# A minibinder against a Prevotella DUF5675 protein

The target was a DUF5675 domain-containing protein from Prevotella, possibly just one domain of it.

Target sequence: MVIEIKRYRYSPYGVDGMVIINGRTICASVEHPHNYLPAGCYPVTLSTDKALRRRMPTLPQGATIRAGNGAFTLRYGSIIVGRQHIPGVVIRSGEEFERLFERI

The starting design was a minibinder of 84 residues in four helices.

Starting sequence: MSYEEVLKKAIELNDNGADQAAIIKIVKSNDELRRLLLSESESNLETYSKKAARLRAEGKTDSEEYRYAEAQLKKYRAEREALQ

The two are predicted to dock like this:
Amino acid sequence: MVIEIKRYRYSPYGVDGMVIINGRTICASVEHPHNYLPAGCYPVTLSTDKALRRRMPTLPQGATIRAGNGAFTLRYGSIIVGRQHIPGVVIRSGEEFERLFERI
Amino acid sequence: MSYEEVLKKAIELNDNGADQAAIIKIVKSNDELRRLLLSESESNLETYSKKAARLRAEGKTDSEEYRYAEAQLKKYRAEREALQ
């Protein structure tokens, strides 16, 4: 399965994107405005995140796909999922993350 | 402060290792953002309350998923209180 993060807006508050699976946009995403992974293809594993104490969709260097509301909750490279609201902020993030996790 | 200035400051505080209390304090300086995050804490409490209840009914209280849901509930209860 391929999860595509299509970034469409770069602002001081975050990098806004769309999460696409099988050609369908399934939710929105937000990443840190400066500390985001370079564009590319990365392996995703379900690995236990020490801080969250749960198997999480994990990218290189310990970044995760996770719930949250904006970059003020992020570590390097992590991707928050939710519904688009304002630049750098998503809403209903817990709901959208749990839906995404169930697809993986 | 505008919501943009608050968001930039909150990101700066987070990058410098500030705790949740410091971040919530800056968020509360913009009432629109405060109400937004309060509403979000309530949404997340609903999501994880339902998830915890389902996992309890399935007898999965020893799972990572249940532990995570309980941790999220504790976090969002504290966040909701702090944002009021």

The site ran from the target's loops at Y13 and H32, across a central stretch around N69, F72 and I91, to a basic strand carrying R53, R54 and R55. Binder helix 1 lay against the loops, helix 3 crossed the center, and helix 4 met the strand.

All structures and effects on binding described here came from computational prediction, not from experiment. Throughout, mutated residues belong to the binder and their contact partners to the target. Each variant was made from, and compared with, the best design so far, called the baseline.

## The Y13 loop, the center and the flanks

The first variant combined I11W, L36H and E40Y. I11 had nestled among target Y13, H32, P33, A71 and F72, while L36 lay on H85. E40 had rested on N69 and I91 and hydrogen-bonded to the R92 backbone. With these mutations, binding was expected to decrease sharply relative to the baseline. W11 kept its neighbors and added L74, and H36 bonded to H85, but Y40 traded the backbone bond for one to H85. That trade, or crowding by the larger rings, may have outweighed the added contacts.

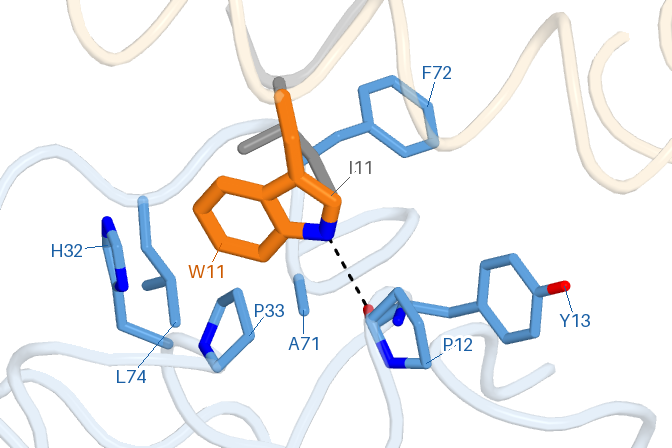
I11W beside target Y13, H32, P33 and F72, with the old side chain gray, the new one orange and target residues blue. The close-ups each come from a single predicted structure, whose polar contacts are dashed; the text counts only contacts that most of the models share.

K8F and Y68K changed a helix 1 lysine lying on target P12 and Y13 and a helix 4 tyrosine lying on L52 and R54. The pair was predicted to destabilize the complex greatly. F8 only grazed its loop. K68 formed a salt bridge with E98 but left L52 and put a positive charge beside R54, probably a poor exchange for an aromatic ring.

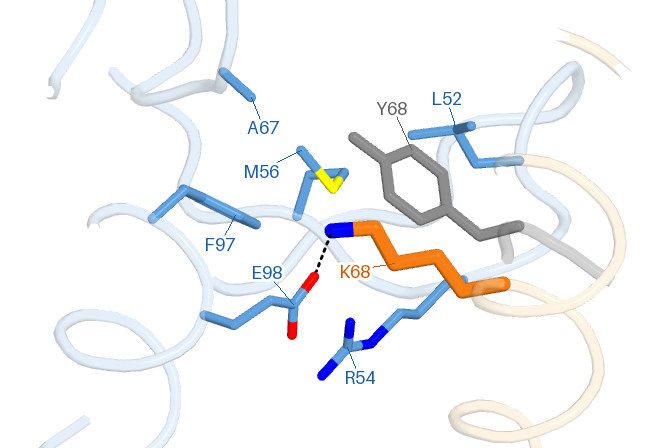
Y68K among target L52, R54 and E98.

Next came A10M, L37P and E40D. A10 had touched target F72, L37 both N69 and F72, and E40 the N69, I91 and R92 patch. Placed in the baseline, the set appeared unfavorable to predicted binding. M10 added A71, but P37 and D40 both lost N69. Proline may also have strained helix 3, since it lacks a backbone amide hydrogen.

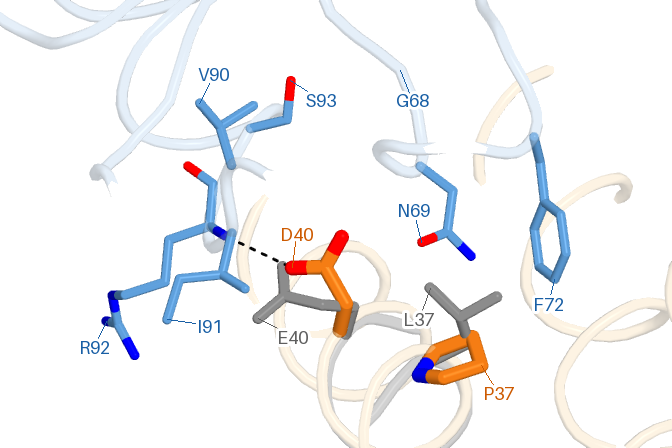
E40D and L37P near target N69, F72, I91 and R92.

I11K and E40W replaced the isoleucine between target Y13 and F72 and the glutamate bonded to R92. For this variant, computed binding strength shrank considerably. K11 retained only P33, and W40 lay along G68, N69 and G70 without the backbone bond. A charge was probably ill suited to the largely nonpolar niche around position 11.

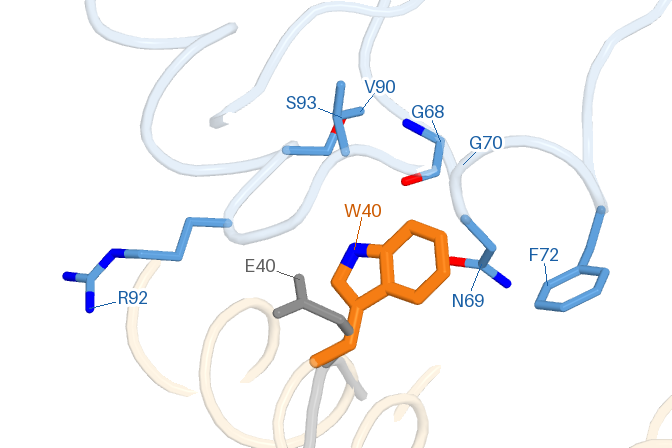
E40W beside target G68, N69, G70 and R92.

K8M and A71V altered the lysine on target P12 and Y13 and a helix 4 alanine with no lasting contact. With both in place, binding was expected to increase, and this became the baseline. M8 kept the same partners, V71 reached L52 and R53, and binder R67 and Y68 gained packing against R53 and F97, respectively. Valine plausibly filled a gap, although its share could not be separated from methionine's.

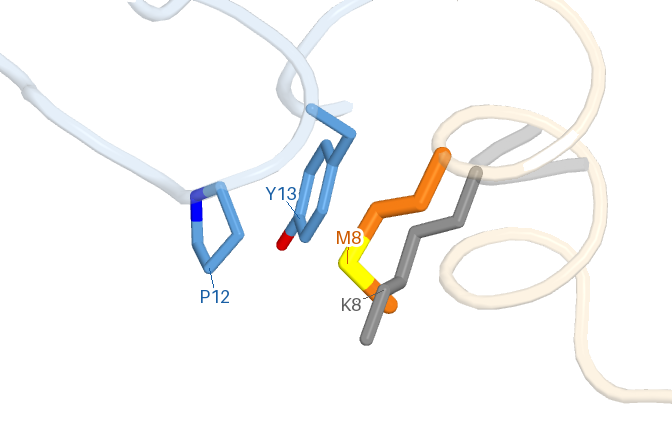
K8M against target P12 and Y13.

## Around N69 and F72

N14I, L37F and K75E came together. N14 had bonded to the target's L74 backbone, L37 had touched N69 and F72, and K75 had brushed G68. The combination was predicted to stabilize the complex and was carried forward. I14 leaned on R75, while E75 only skimmed R66. F37 spread across N69, G70, F72 and V89, and its backbone bonded to N69. Fuller packing by the ring was an attractive explanation, though no variant isolated it.

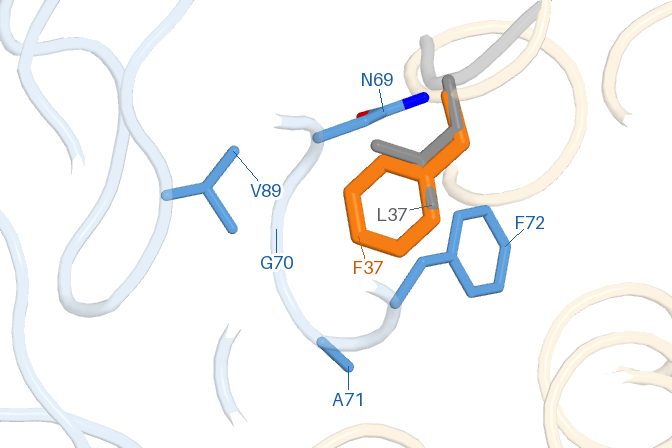
L37F among target N69, G70, F72 and V89.

F37Q, T47S and E64D changed that ring, a threonine on target G94, and a glutamate that lay on R54 and held R55 by a salt bridge and a backbone hydrogen bond. In the model, these seemed strongly unfavorable to binding. Q37 kept only its packing with N69 and F72, S47 left G94, and D64 lost R55. Aspartate preserved the charge but apparently lacked the reach.

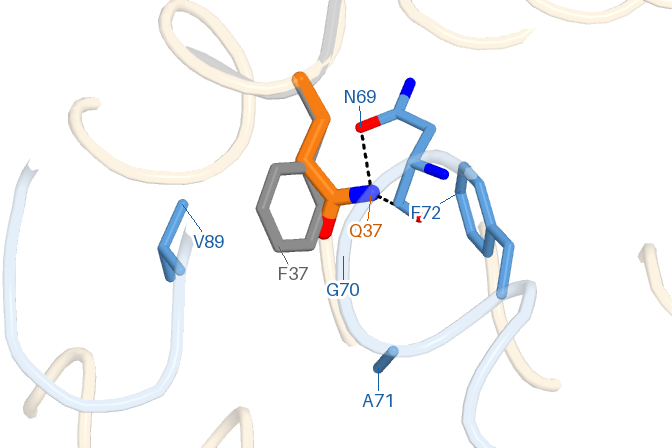
F37Q with target N69, G70, F72 and V89.

Another variant carried I11L, D15S and K51A. In this baseline, I11 touched target Y13 and P33, D15 bonded to H32 and H34, and K51 paired with E98 close to R54. Predicted binding strength fell. L11 kept its partners and added L74, but S15 held only H32 and A51 made no steady contact. The lost polar links may have cost more than was gained by removing a like charge near R54.

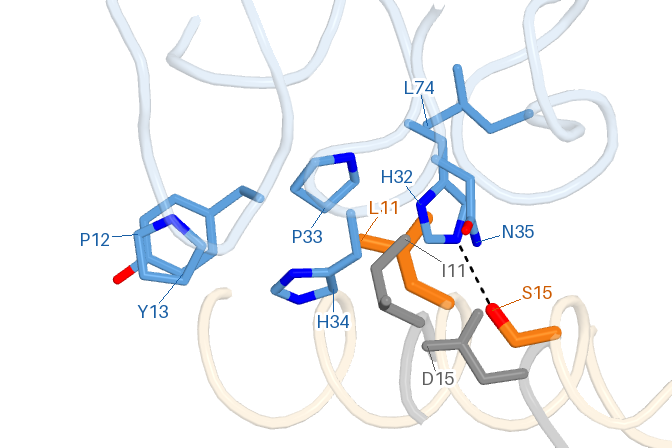
I11L and D15S near target Y13, H32, P33 and H34.

M8K, I14N and F37L restored three starting residues, replacing side chains that sat on the target's Y13 loop, on R75 and on the central patch, respectively. Binding was expected to decrease relative to the baseline. K8 touched only Y13, N14 bonded to the A71 backbone, and L37 gave up G70, V89 and the bond to N69. This suggested that at least one of the three hydrophobic replacements had been contributing.

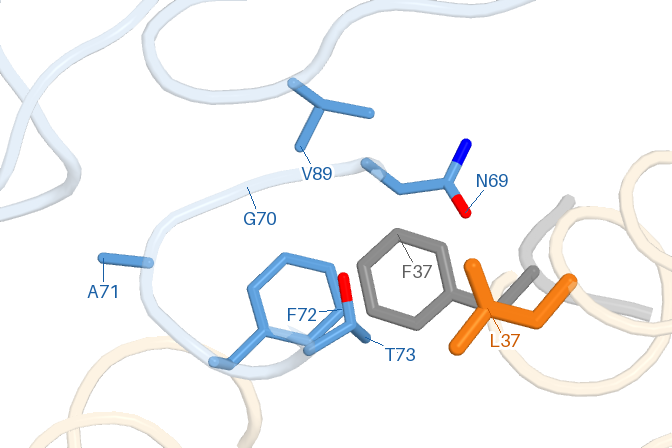
F37L beside target N69, G70, F72 and V89.

## The basic strand and the I91 surface

Y48N and E64R replaced a helix 3 tyrosine, which lay on target G94 and bonded to E98, and the glutamate paired with R55. The computed effect was a less stable complex. N48 lost steady contact, and R64 merely brushed T48, R53 and R54. Asparagine was probably too short, and the basic strand likely repelled another arginine.

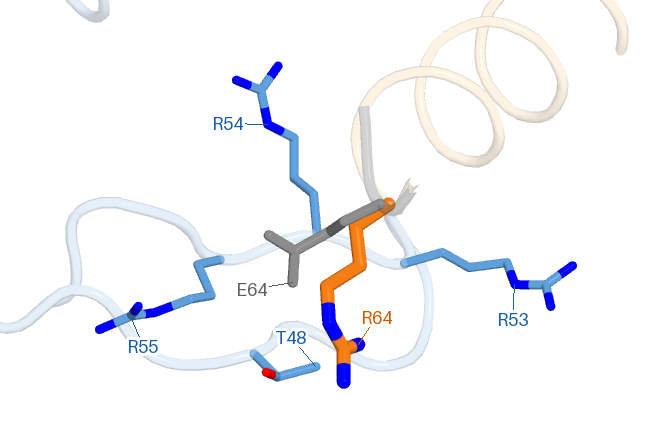
E64R facing target R53, R54 and R55.

L7Q, D15E and E40F altered a leucine on target Y13, the aspartate bridging H32 and H34, and the glutamate now bonded to the backbones of both R92 and S93. Together they appeared highly unfavorable to modelled binding. Q7 gained bonds to the Y13 and P87 backbones, and E15 bonded only to H34. F40 touched N69, V89 and I91, but its ring could not replace the hydrogen bonds. Binder F37 also lost G70 and V89, perhaps through competition for space.

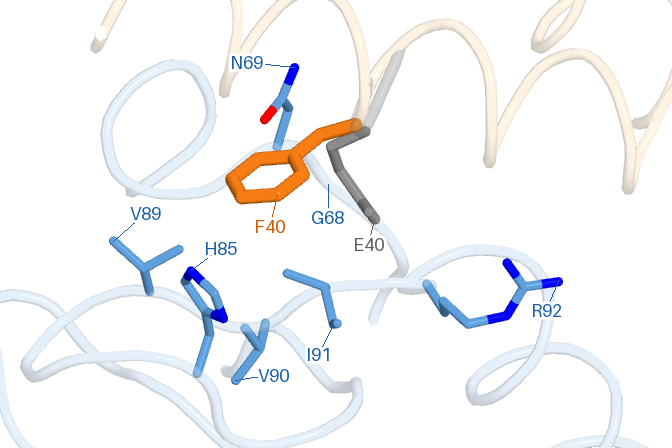
E40F among target N69, V89, I91 and R92.

G17D, L36Y and R67W changed a loop glycine with no steady partner, the leucine on target H85, and the arginine against R53. Predicted binding strength dropped steeply. D17 remained unengaged, Y36 added V89, I91 and a bond to the V90 backbone, and W67 scarcely met L52 and R53. Binder E40, N44 and V71 each lost a contact, so the larger residues may have unseated their neighbors.

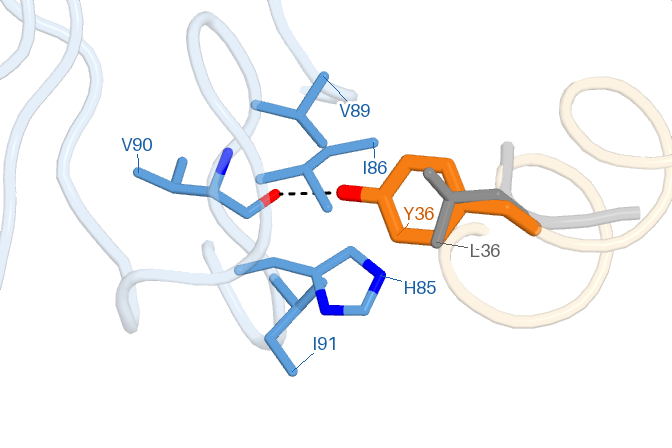
L36Y near target H85, V89, V90 and I91.

## Across the center and the L52 edge

Q20Y, F37H and Y68W followed. Q20, on helix 2, had grazed target F72 and R75, F37 had covered the central patch, and Y68 had lain on L52, R54 and F97. With these mutations, binding was expected to decrease markedly. Y20 settled on F72, H37 lost G70 and V89, and W68 exchanged F97 for M56, while binder R67 and V71 lost their packing. Histidine may have been too small and polar, and tryptophan too bulky.

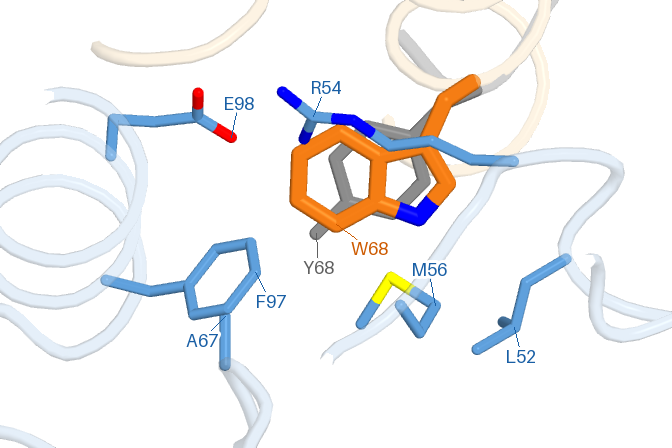
Y68W among target L52, R54, M56 and F97.

A18G, E40D and Q72S each shortened a residue. The A18 backbone had bonded to target R75, E40 had held R92 and S93, and Q72 had lightly touched L52, R66 and A67. The set was predicted to destabilize the complex. G18 and S72 had no lasting partners. D40 kept I91 and the R92 bond but lost N69 and S93, and the bonds from binder F37, S41 and N44 to the target's G68–N69 segment disappeared. Glutamate's extra length may have supported that network.

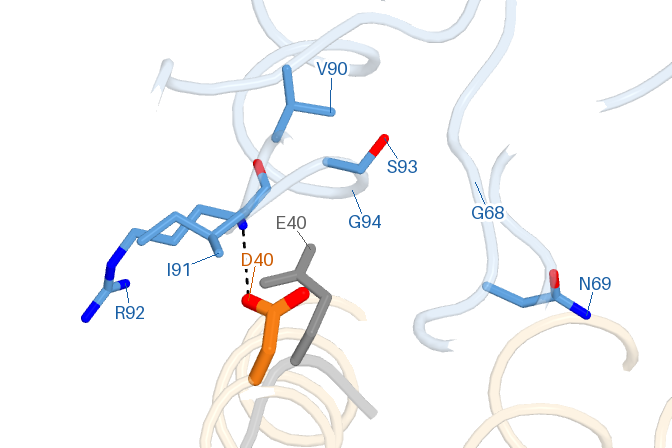
E40D beside target N69, I91, R92 and S93.

E64L and Y76S removed the glutamate holding target R55 and a tyrosine that skimmed A67 and G68. In the baseline, they seemed very unfavorable to predicted binding. L64 made only glancing contacts and S76 no steady ones, and binder F37 and E40 each lost part of their hold on the center. As with aspartate and arginine at position 64, losing R55 was a likely cause.

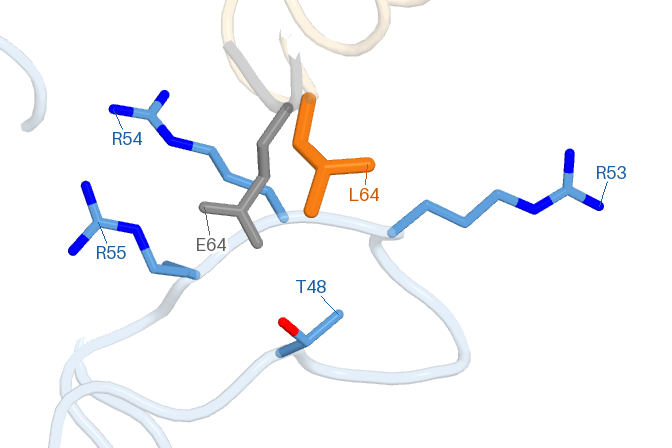
E64L facing target R53, R54 and R55.

F37M, T47S and R67T changed the central ring, the threonine on target G94 and the arginine on R53. For this variant, computed binding strength shrank. M37 touched only F72, S47 disengaged, and T67 stayed on R53 without the like charge. A flexible methionine apparently could not cover the surface that phenylalanine had, though the other mutations may have contributed.

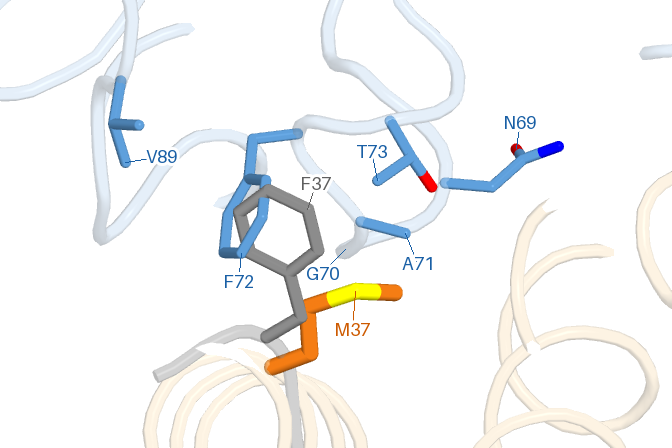
F37M near target N69, G70, F72 and V89.

## The whole interface

The best design carried K8M, N14I, L37F, A71V and K75E. It was predicted to bind far better than the start, with a confidently modelled interface.

Final sequence: MSYEEVLMKAIELIDNGADQAAIIKIVKSNDELRRLFLSESESNLETYSKKAARLRAEGKTDSEEYRYAEVQLKEYRAEREALQ

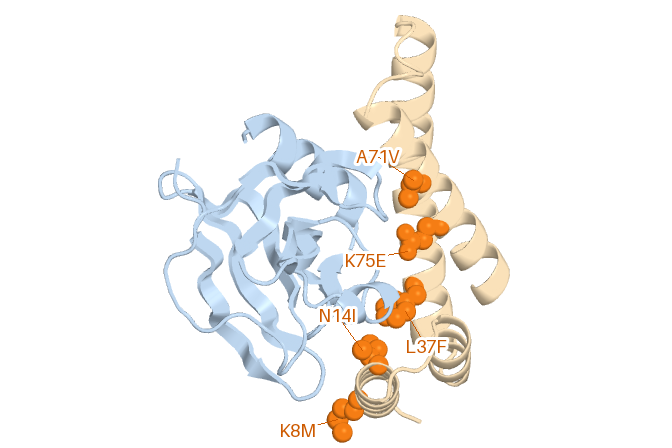
The final complex, with the target pale blue, the binder pale orange and side chains that differ from the start as orange spheres.

Because mutations always came in groups, the preferences at single positions remain inferences. At the center, the predictions favored phenylalanine at binder position 37, covering target N69, G70, F72 and V89, and glutamate at 40, reaching the R92 and S93 backbones. Along the basic strand they favored glutamate at 64 for target R55, with tyrosine at 68 and valine at 71 against L52. Binder Y48 and K51 supplied a hydrogen bond and a salt bridge to target E98. On helix 1, the preferred pattern was nonaromatic hydrophobic side chains at 7, 8, 11 and 14, with aspartate at 15 for the target's two histidines.

The predictions disfavored variants that shortened either key glutamate, put a ring at 40, placed a smaller, polar or flexible residue at 37, or added positive charge beside the basic strand. Larger aromatics at 11, 36 and 68 made new contacts, yet each belonged to a variant with much weaker predicted binding.